# Reading a nanobody's interface with a fungal methyltransferase

An aspartate on one of the target's helices meets two loops of the starting binder at once, through a tyrosine and an arginine. The target is a ubiquinone/menaquinone biosynthesis methyltransferase from Botryosphaeriaceae, possibly a single domain of it, and the binder is a 118-residue nanobody.

Target sequence: MSAATPTQDGRRQPVTSLLTIGLDLDWAAAHLGHKLDMPTVRAAVAKGLQEFDAVPDLFHETYFFVPDDDDEVDNNNQENDDDRIRDEGRGVWAESERKIRGGGHQGRPWDGVCIGWGLRGQPDMTVVFERMVNLVREASPGSRLVFAGPAADHFGTAKRNWPNLRKVDQ

Starting nanobody: EVQLLESGGGEVQPGGSLRLSCAASGFIIFLYDMHWYRQAPGKQREWVSTITMNGKTDYAESVKGRFTISRDNAKNTLYLQMSSLRAEDTAVYYCARTRTPRRRPDVWGQGTLVTVKP

Predicted complex (target, then binder):
């Protein structure tokens, strides 16, 4: 006799939670646009993230990280970061930490944190990437770190790490 | 280049409904947080509603239960379905975009006027 309290597929698969951290696409266009075809990058990222919506056993969120323009603003005495960050402290790193530490599905820790190719694959971003990896380890130590490659195959990255995930046809 | 253009405003009787649209060009709305604000004559602009890029919605207390924010990513368009309209809803309505984590809007539309006749 089945339990009769179904999940999507009859209690077979718990919900997997995944946070994707990507390089902010407007920042990338401004600072890396001479190296990248930004319209193609934007479309690929949008398509990859939209594919997650077709995965019923996946709770997913995306966070776009803006590299430290705020540090240069702070060096110039700017309290403008306080105006731009409504209720919380300052800087993109504090916000990144709150997102990572705060968890995902029903507030539970993220099962995975995916770091996108924009942060990992650019030589100029090595220090930012290193700091982000260490932040994830510190703020959500139980999360599996996973890494998207240059093809922006977000579902393939998730499937590789959680093989029971399935896309449904749309 | 990057633009937001509102439409759908007009005059309506109390208790009536309107749907506002905000067509975006030059960027993909699915990748941003999108908002509605409004400004009544002589008042400061006030936040009305948000849909985050992750699909979460939130509303000002004064409109909760009466307004619904939504988006159509294929049409790159943001919507505000307004129902049970009241005289105090009379305002110019603006759509806006924010770049997380800055949280302050960086792109604004020109606005569309909604008038709820007494």
């Amino acid at each position: 006799m089945s339990a009769a309290t179904p999940t999507q597929d009859g209690r077979r698969q718990p919900v997997t939670s995944l946070l994707t951290i990507g390089l902010d696409l407007d920042w990338a266009a401004a600072h890396l646009g001479h190296k990248l075809d930004m319209p193609t990058v934007r479309a690929a990222v949008a398509k990859g993230l939209q594919e997650f919506d077709a995965v019923p056993d996946l709770f997913h969120e995306t966070y776009f990280f803006v590299p430290d323009d705020d540090d240069e603003v702070d060096n110039n005495n700017q309290e403008n970061d306080d105006d731009r960050i409504r209720d919380e402290g300052r800087g993109v790193w504090a916000e990144s930490e709150r997102k990572i530490r705060g968890g995902g599905h029903q507030g539970r820790p993220w099962d995975g944190v995916c770091i996108g190719w924009g942060l990992r694959g650019q030589p100029d971003m090595t220090v930012v990437f290193e700091r982000m990896v260490n932040l994830v380890r510190e703020a959500s130590p139980g999360s599996r770190l996973v890494f998207a490659g240059p093809a922006a195959d977000h579902f393939g990255t998730a499937k590789r790490n959680w093989p029971n995930l399935r896309k449904v046809d749309q | 280049e990057v633009q937001l253009l509102e439409s759908g405003g007009g005059e309506v009787q109390p208790g009536g409904s309107l749907r506002l649209s905000c067509a975006a060009s030059g960027f993909i709305i699915f990748l941003y947080d999108m908002h509605w604000y409004r400004q009544a004559p002589g008042k400061q602009r006030e936040w009305v509603s948000t849909i985050t890029m992750n699909g979460k919605t939130d509303y000002a207390e004064s409109v909760k239960g009466r307004f619904t924010i939504s988006r159509d990513n294929a049409k790159n368009t943001l919507y505000l379905q307004m129902s049970s309209l009241r005289a105090e809803d009379t305002a110019v309505y603006y759509c806006a975009r924010t770049r997380t984590p800055r949280r302050r809007p960086d792109v604004w539309g020109q606005g569309t006027l909604v008038t709820v006749k007494p």

All structures and outcomes here are computed from predicted models of the interface, and none is measured. Every mutation is made in the binder and judged against the current lead, initially the starting nanobody. Numbering runs sequentially along each chain and follows no antibody scheme.

## Mutant 1

Q: Ile28 in CDR1 rests against target Arg42 and Ala46. Does Ile28→Thr compromise recognition of the target?

A: Yes, predicted recognition is severely compromised. No reliable pose emerges. The smaller, polar threonine probably covers this stretch of helix poorly.

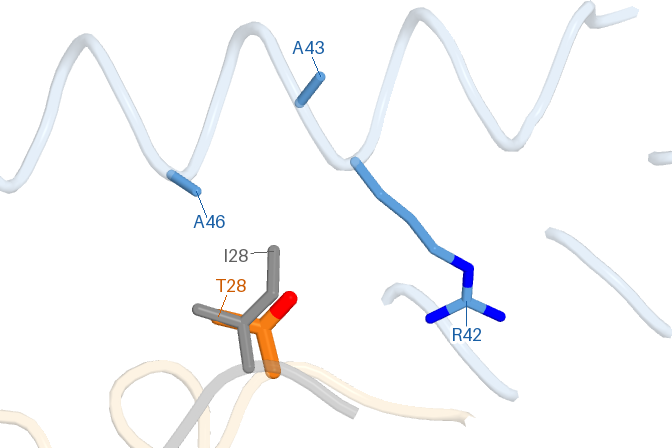
Ile28→Thr beside target Arg42, Ala43 and Ala46, with the old side chain gray, the new one orange and target residues blue. Dashes in these pictures mark polar contacts in a single prediction; the description keeps to bonds found in a majority of the models.

## Mutant 2

Q: Arg97 in CDR3 forms a salt bridge with target Asp26. Is Arg97→His a help, a hindrance, or neither?

A: A major hindrance to predicted binding. The binder cannot be placed with confidence, plausibly because the short, mostly neutral histidine cannot replace the charge pair.

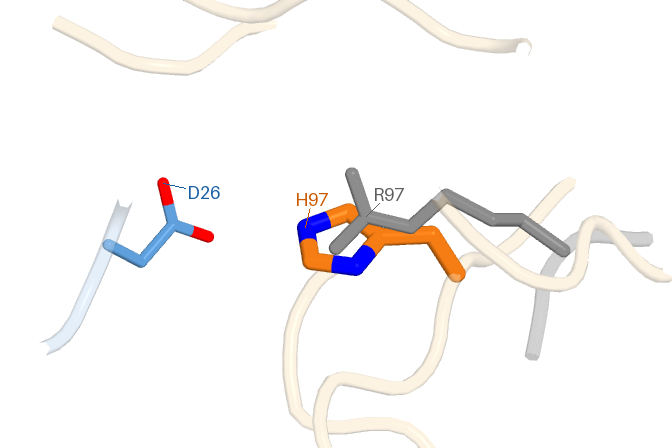
Arg97→His beside target Asp26.

## Mutant 3

Q: Arg99 in CDR3 pairs with target Asp24. Is binding enhanced by Arg99→Ile?

A: No, predicted binding is greatly diminished. The pose becomes uncertain, and isoleucine likely offers this acidic patch little.

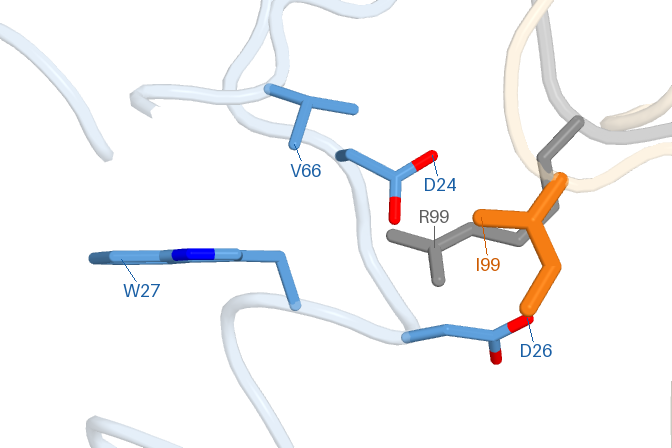
Arg99→Ile with target Asp24, Asp26, Trp27 and Val66.

## Mutant 4

Q: Phe30 in CDR1 lies against target Leu49 and Gln50. Does Phe30→Leu compromise recognition?

A: No, predicted recognition improves, and this becomes the current lead. Leu30 meets target Ala46 and Gln50 in a shifted pose, while binder Leu31 leaves target Phe64 and binder Pro101 leaves target Val66. An aliphatic side chain may fit this helix better than a rigid ring.

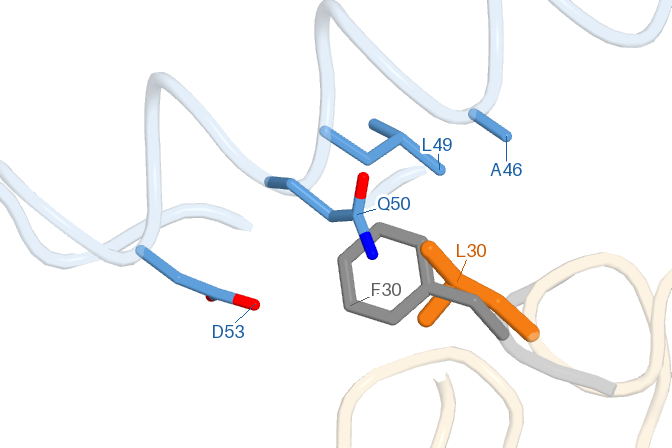
Phe30→Leu with target Ala46, Leu49 and Gln50.

## Mutant 5

Q: Asp58 in CDR2 only grazes target Arg84. What is your verdict on Asp58→Gly: help, hindrance, or neither?

A: Neither, really, in the prediction, so the lead stands. The pose moves and glycine makes no lasting contact, suggesting that the aspartate contributes little.

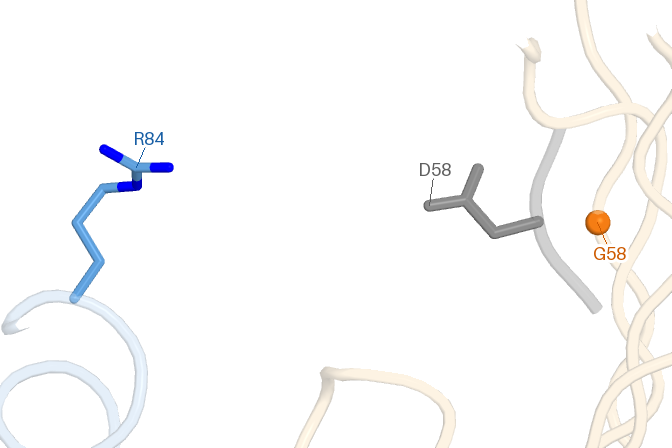
Asp58→Gly beside target Arg84.

## Mutant 6

Q: Arg104 in CDR3 brushes target Gln78 and Asn80. Is binding enhanced by Arg104→Gly?

A: No, predicted binding is essentially unaltered, and the mutation is not kept. Glycine has no stable partner in the adjusted pose, so the arginine's glancing contacts seem dispensable.

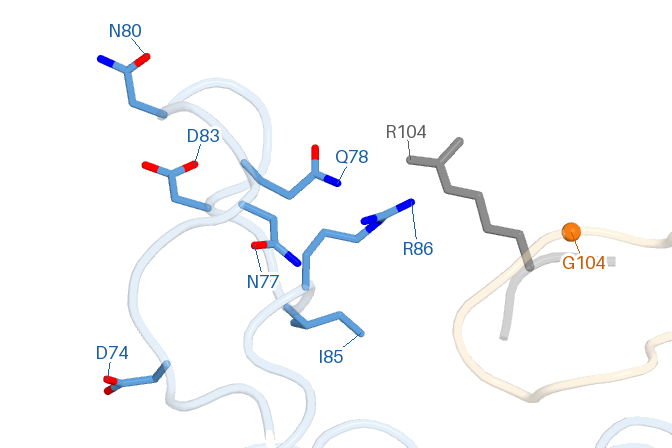
Arg104→Gly near target Asn77, Gln78, Asn80 and Asp83.

## Mutant 7

Q: Met53 in CDR2 sits on target Thr62 and Phe64, while binder Arg104 still skims target Gln78 and Asn80. Does Met53→Leu + Arg104→Lys compromise recognition?

A: No, modelled recognition improves, and both mutations join the current lead. Leu53 keeps the same strand contacts, and Lys104 settles against target Asn77. Either snugger strand packing or the new contact could explain the gain, as neither mutation is tested alone.

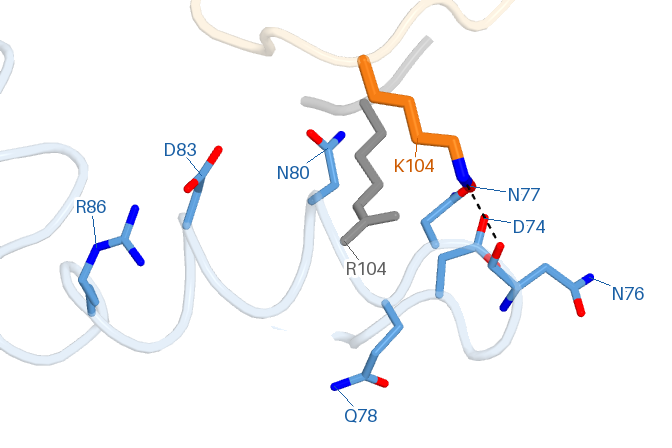
Arg104→Lys near target Asn77, Gln78, Asn80 and Asp83.

## Mutant 8

Q: Asn54 in CDR2 touches target Glu61 and hydrogen-bonds to the backbone of target Thr62. Thr100 in CDR3 leans on target Phe64. Is Asn54→Gln + Thr100→Met a help, a hindrance, or neither?

A: A large predicted hindrance. Gln54 retains both contacts, but Met100 only grazes target Tyr63, Phe64, Val66 and Val92. The pose shifts, and binder Arg99 stops packing against target Asp26. Either longer side chain may be responsible.

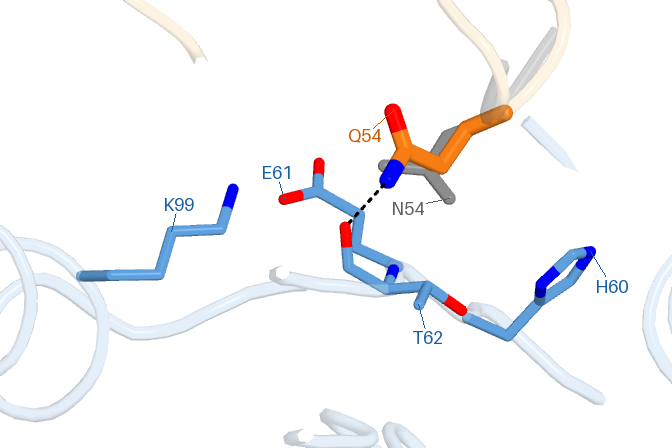
Asn54→Gln with target Glu61, Thr62 and Lys99.

## Mutant 9

Q: In the lead, Asn54 still contacts target Glu61 and Thr62. Is binding enhanced by Asn54→Glu?

A: No, computed binding is sharply diminished. Glu54 keeps those contacts, although binder Leu53 loses target Thr62. Repulsion from target Glu61 is a likely cause, and the extra length, shared with glutamine, may also matter.

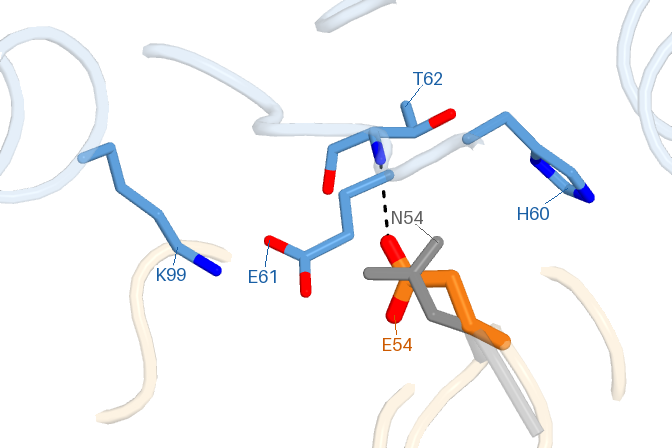
Asn54→Glu with target Glu61, Thr62 and Lys99.

## Mutant 10

Q: Pro101 in CDR3 now rests on target Phe65 and Glu95. Does Pro101→Arg compromise recognition?

A: No, predicted recognition improves, making this the current lead. Arg101 lies along target Val66, Val92 and Glu95, forms a salt bridge with that glutamate, and shares a backbone hydrogen bond with target Ile85. Proline lacks both a backbone NH and a long, charged side chain, which may explain the gain.

As the pose shifts, binder Thr100 gains a hydrogen bond to target Asp24 and packing against target Val66. Binder Arg102 pairs with target Asp83, while binder Arg99 gives up its bridge to target Asp24.

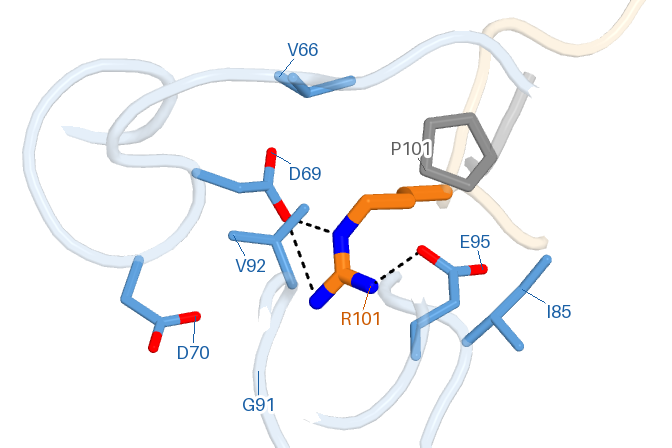
Pro101→Arg among target Val66, Ile85, Val92 and Glu95.

## Mutant 11

Q: Binder Arg99 now lies against target Asp26 in a salt bridge. Would you call Arg99→His a help, a hindrance, or neither?

A: A hindrance to modelled binding. Histidine hardly reaches the aspartate, and the pose moves, costing binder Thr100, Arg101 and Arg102 contacts. As with isoleucine, the loss of a long, positive side chain is the probable cause.

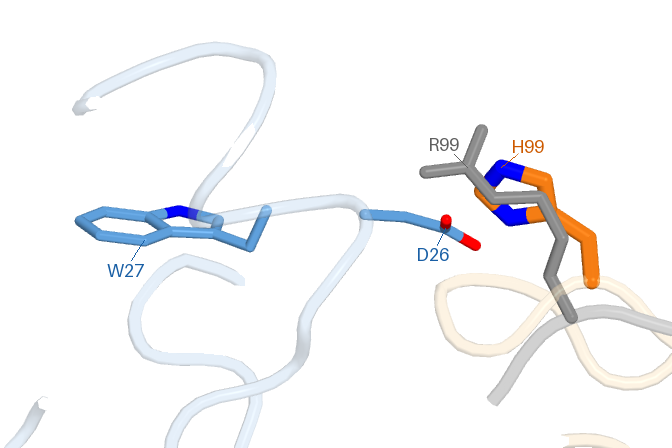
Arg99→His beside target Asp26 and Trp27.

## Mutant 12

Q: Arg102 in CDR3 bridges to target Asp83 and also touches target Arg84 despite their like charges. Is binding enhanced by Arg102→Asn?

A: No, predicted binding is diminished. Asn102 finds no steady partner. In the altered pose, binder Thr100 leaves target Val66, and binder Arg101 and Arg103 lose backbone bonds to target Ile85 and Asp83, respectively. Positive charge may help hold CDR3 near this aspartate-rich loop.

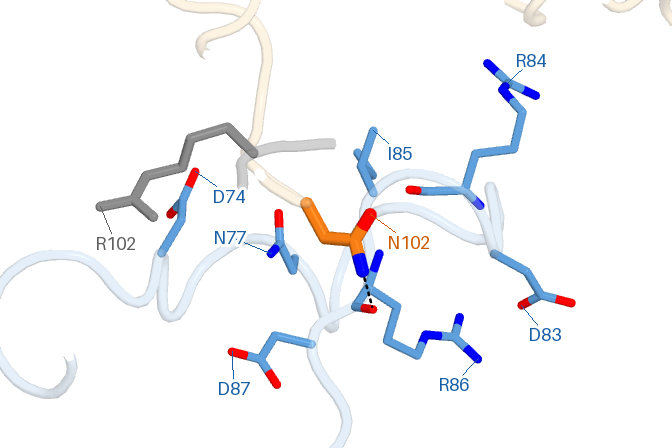
Arg102→Asn near target Asp83, Arg84 and Ile85.

## Mutant 13

Q: Binder Leu30 covers target Ala46, Leu49 and Gln50, and binder Arg101 engages target Val66, Ile85, Val92 and Glu95. Does Leu30→Asp + Arg101→His compromise recognition?

A: Yes, predicted recognition is badly compromised. Asp30 only hydrogen-bonds to target Gln50. His101 meets target Tyr63 and hydrogen-bonds to target Glu95 and the Phe64 backbone, while binder Thr100 loses target Asp24 and Val66. Both mutations give up nonpolar contacts, so either could be at fault.

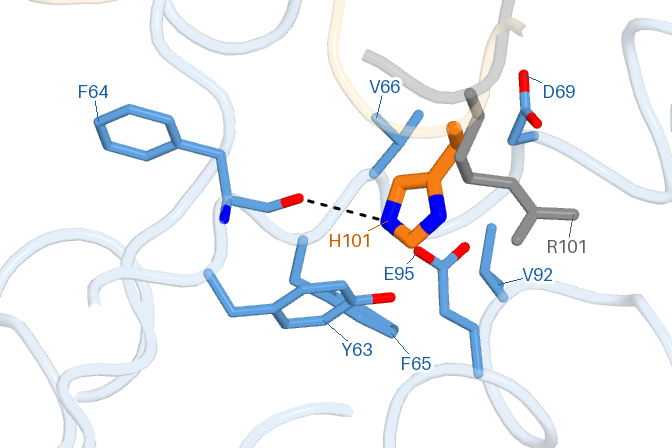
Arg101→His among target Tyr63, Phe64, Val66 and Glu95.

## Mutant 14

Q: Tyr32 in CDR1 rests on target Asp26 and hydrogen-bonds to it and to target Arg42. What is your verdict on Tyr32→Trp: help, hindrance, or neither?

A: A severe predicted hindrance. Tryptophan scarcely touches the aspartate, binder Arg99 loses its salt bridge there, and binder Thr100 loses target Asp24 and Val66. The larger ring, which has no hydroxyl, probably disrupts this polar network.

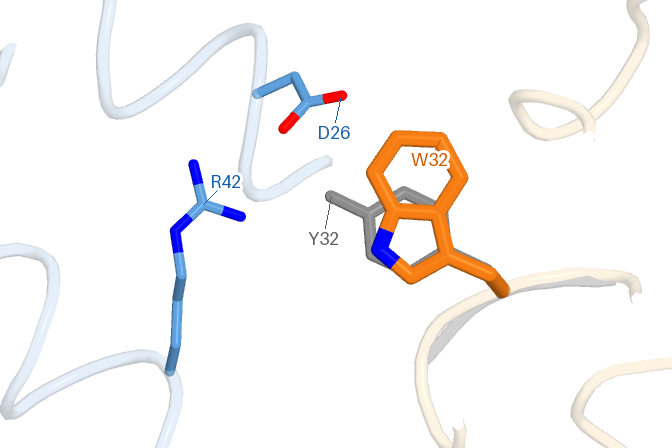
Tyr32→Trp beside target Asp26 and Arg42.

## Mutant 15

Q: Binder Arg101 spans target Val66 and Val92 and pairs with target Glu95. Is binding enhanced by Arg101→Lys?

A: No, expected binding is diminished. Lysine merely brushes those residues and target Asp69. Binder Thr100 loses target Val66, and binder Arg102 loses its bridge to target Asp83. Charge alone seems insufficient without arginine's reach and broad guanidinium group.

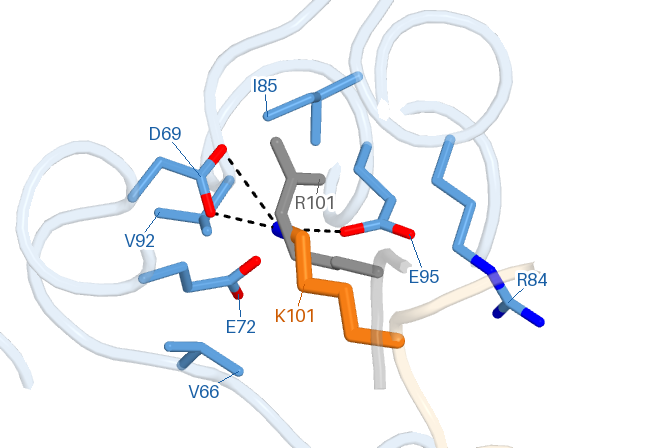
Arg101→Lys among target Val66, Asp69, Val92 and Glu95.

## Mutant 16

Q: Alongside those side-chain contacts, binder Arg101 bonds to the backbone of target Ile85. Does Arg101→Gln compromise recognition?

A: Yes, modelled recognition is compromised. Gln101 keeps that bond but turns to target Tyr63 and the Phe64 backbone. Binder Arg99 regains target Asp24, while binder Thr100 loses both that residue and target Val66. Glutamine's new hydrogen bonds apparently cannot repay the lost packing and salt bridge.

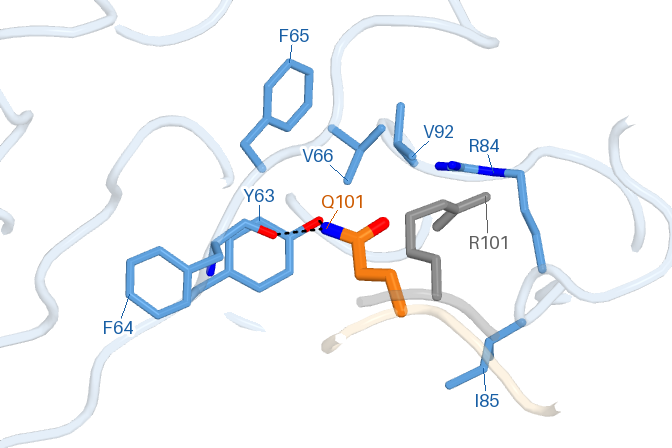
Arg101→Gln among target Tyr63, Phe64, Val66 and Ile85.

## Mutant 17

Q: Binder Leu30 lies on target Ala46, Leu49 and Gln50. Is Leu30→Met a help, a hindrance, or neither?

A: Neither, really, for predicted binding, so leucine stays. Methionine covers the same residues, suggesting that either aliphatic shape suits this helix.

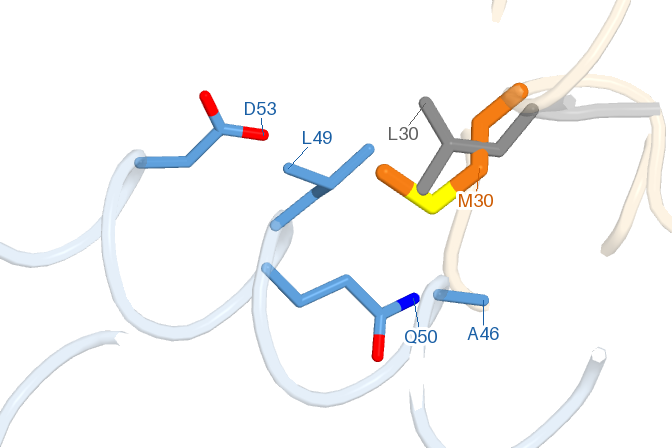
Leu30→Met with target Ala46, Leu49 and Gln50.

## Mutant 18

Q: Binder Arg102 contacts target Asp83 and Arg84. Is binding enhanced by Arg102→Lys?

A: No, predicted binding is essentially unaltered, and arginine stays. Lys102 holds no steady contact, binder Lys104 loses a backbone bond to target Asp83, and binder Thr100 gains target Phe64. Since asparagine fares worse, charge may matter more here than a particular salt bridge.

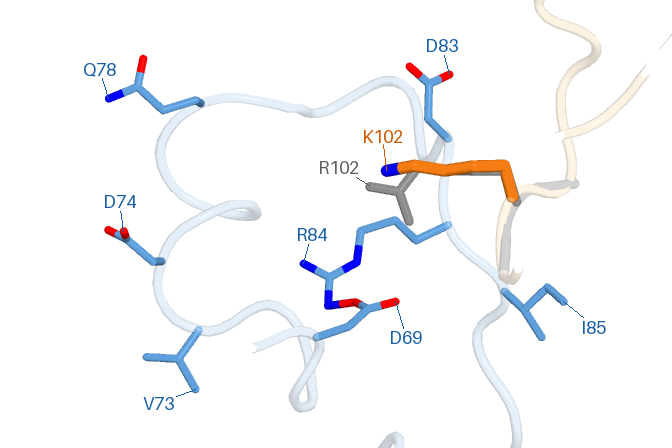
Arg102→Lys near target Asp74, Asp83 and Arg84.

## The final design

The best design is mutant 10, carrying Phe30→Leu + Met53→Leu + Pro101→Arg + Arg104→Lys. Its predicted binding ranks far above that of the start, and its interface is modelled with confidence.

Final sequence: EVQLLESGGGEVQPGGSLRLSCAASGFIILLYDMHWYRQAPGKQREWVSTITLNGKTDYAESVKGRFTISRDNAKNTLYLQMSSLRAEDTAVYYCARTRTRRRKPDVWGQGTLVTVKP

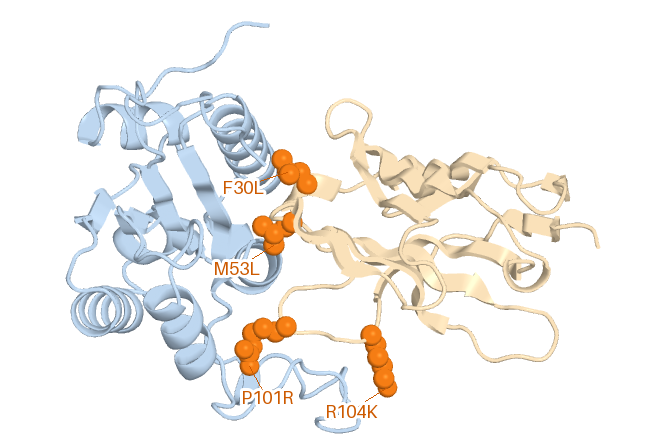
The whole final complex, with the target pale blue, the binder pale orange and the side chains that differ from the start as orange spheres.

## What this target wants from a binder

In CDR1, the predictions favor aliphatic side chains against the target helix bearing Arg42, Ala46 and Leu49: isoleucine at 28, and leucine or methionine at 30. They also favor tyrosine at 32, which links target Asp26 and Arg42.

In CDR2, they favor compact, neutral Asn54 beside the target strand at Glu61 and Thr62. Binder Leu53 supplies nonpolar packing nearby, although its benefit cannot be separated from that of binder Lys104.

In CDR3, they favor positive charge facing the target's acidic residues: arginine at 99 and 101, and arginine or lysine at 102. Binder Arg97 matters in the starting design, though it is not among the final contacts. Binder positions 58 and 104 tolerate glycine where tested.

The predictions argue against threonine at 28, tryptophan at 32, glutamate at 54, and trading the arginines at 97, 99, 101 or 102 for shorter, uncharged side chains.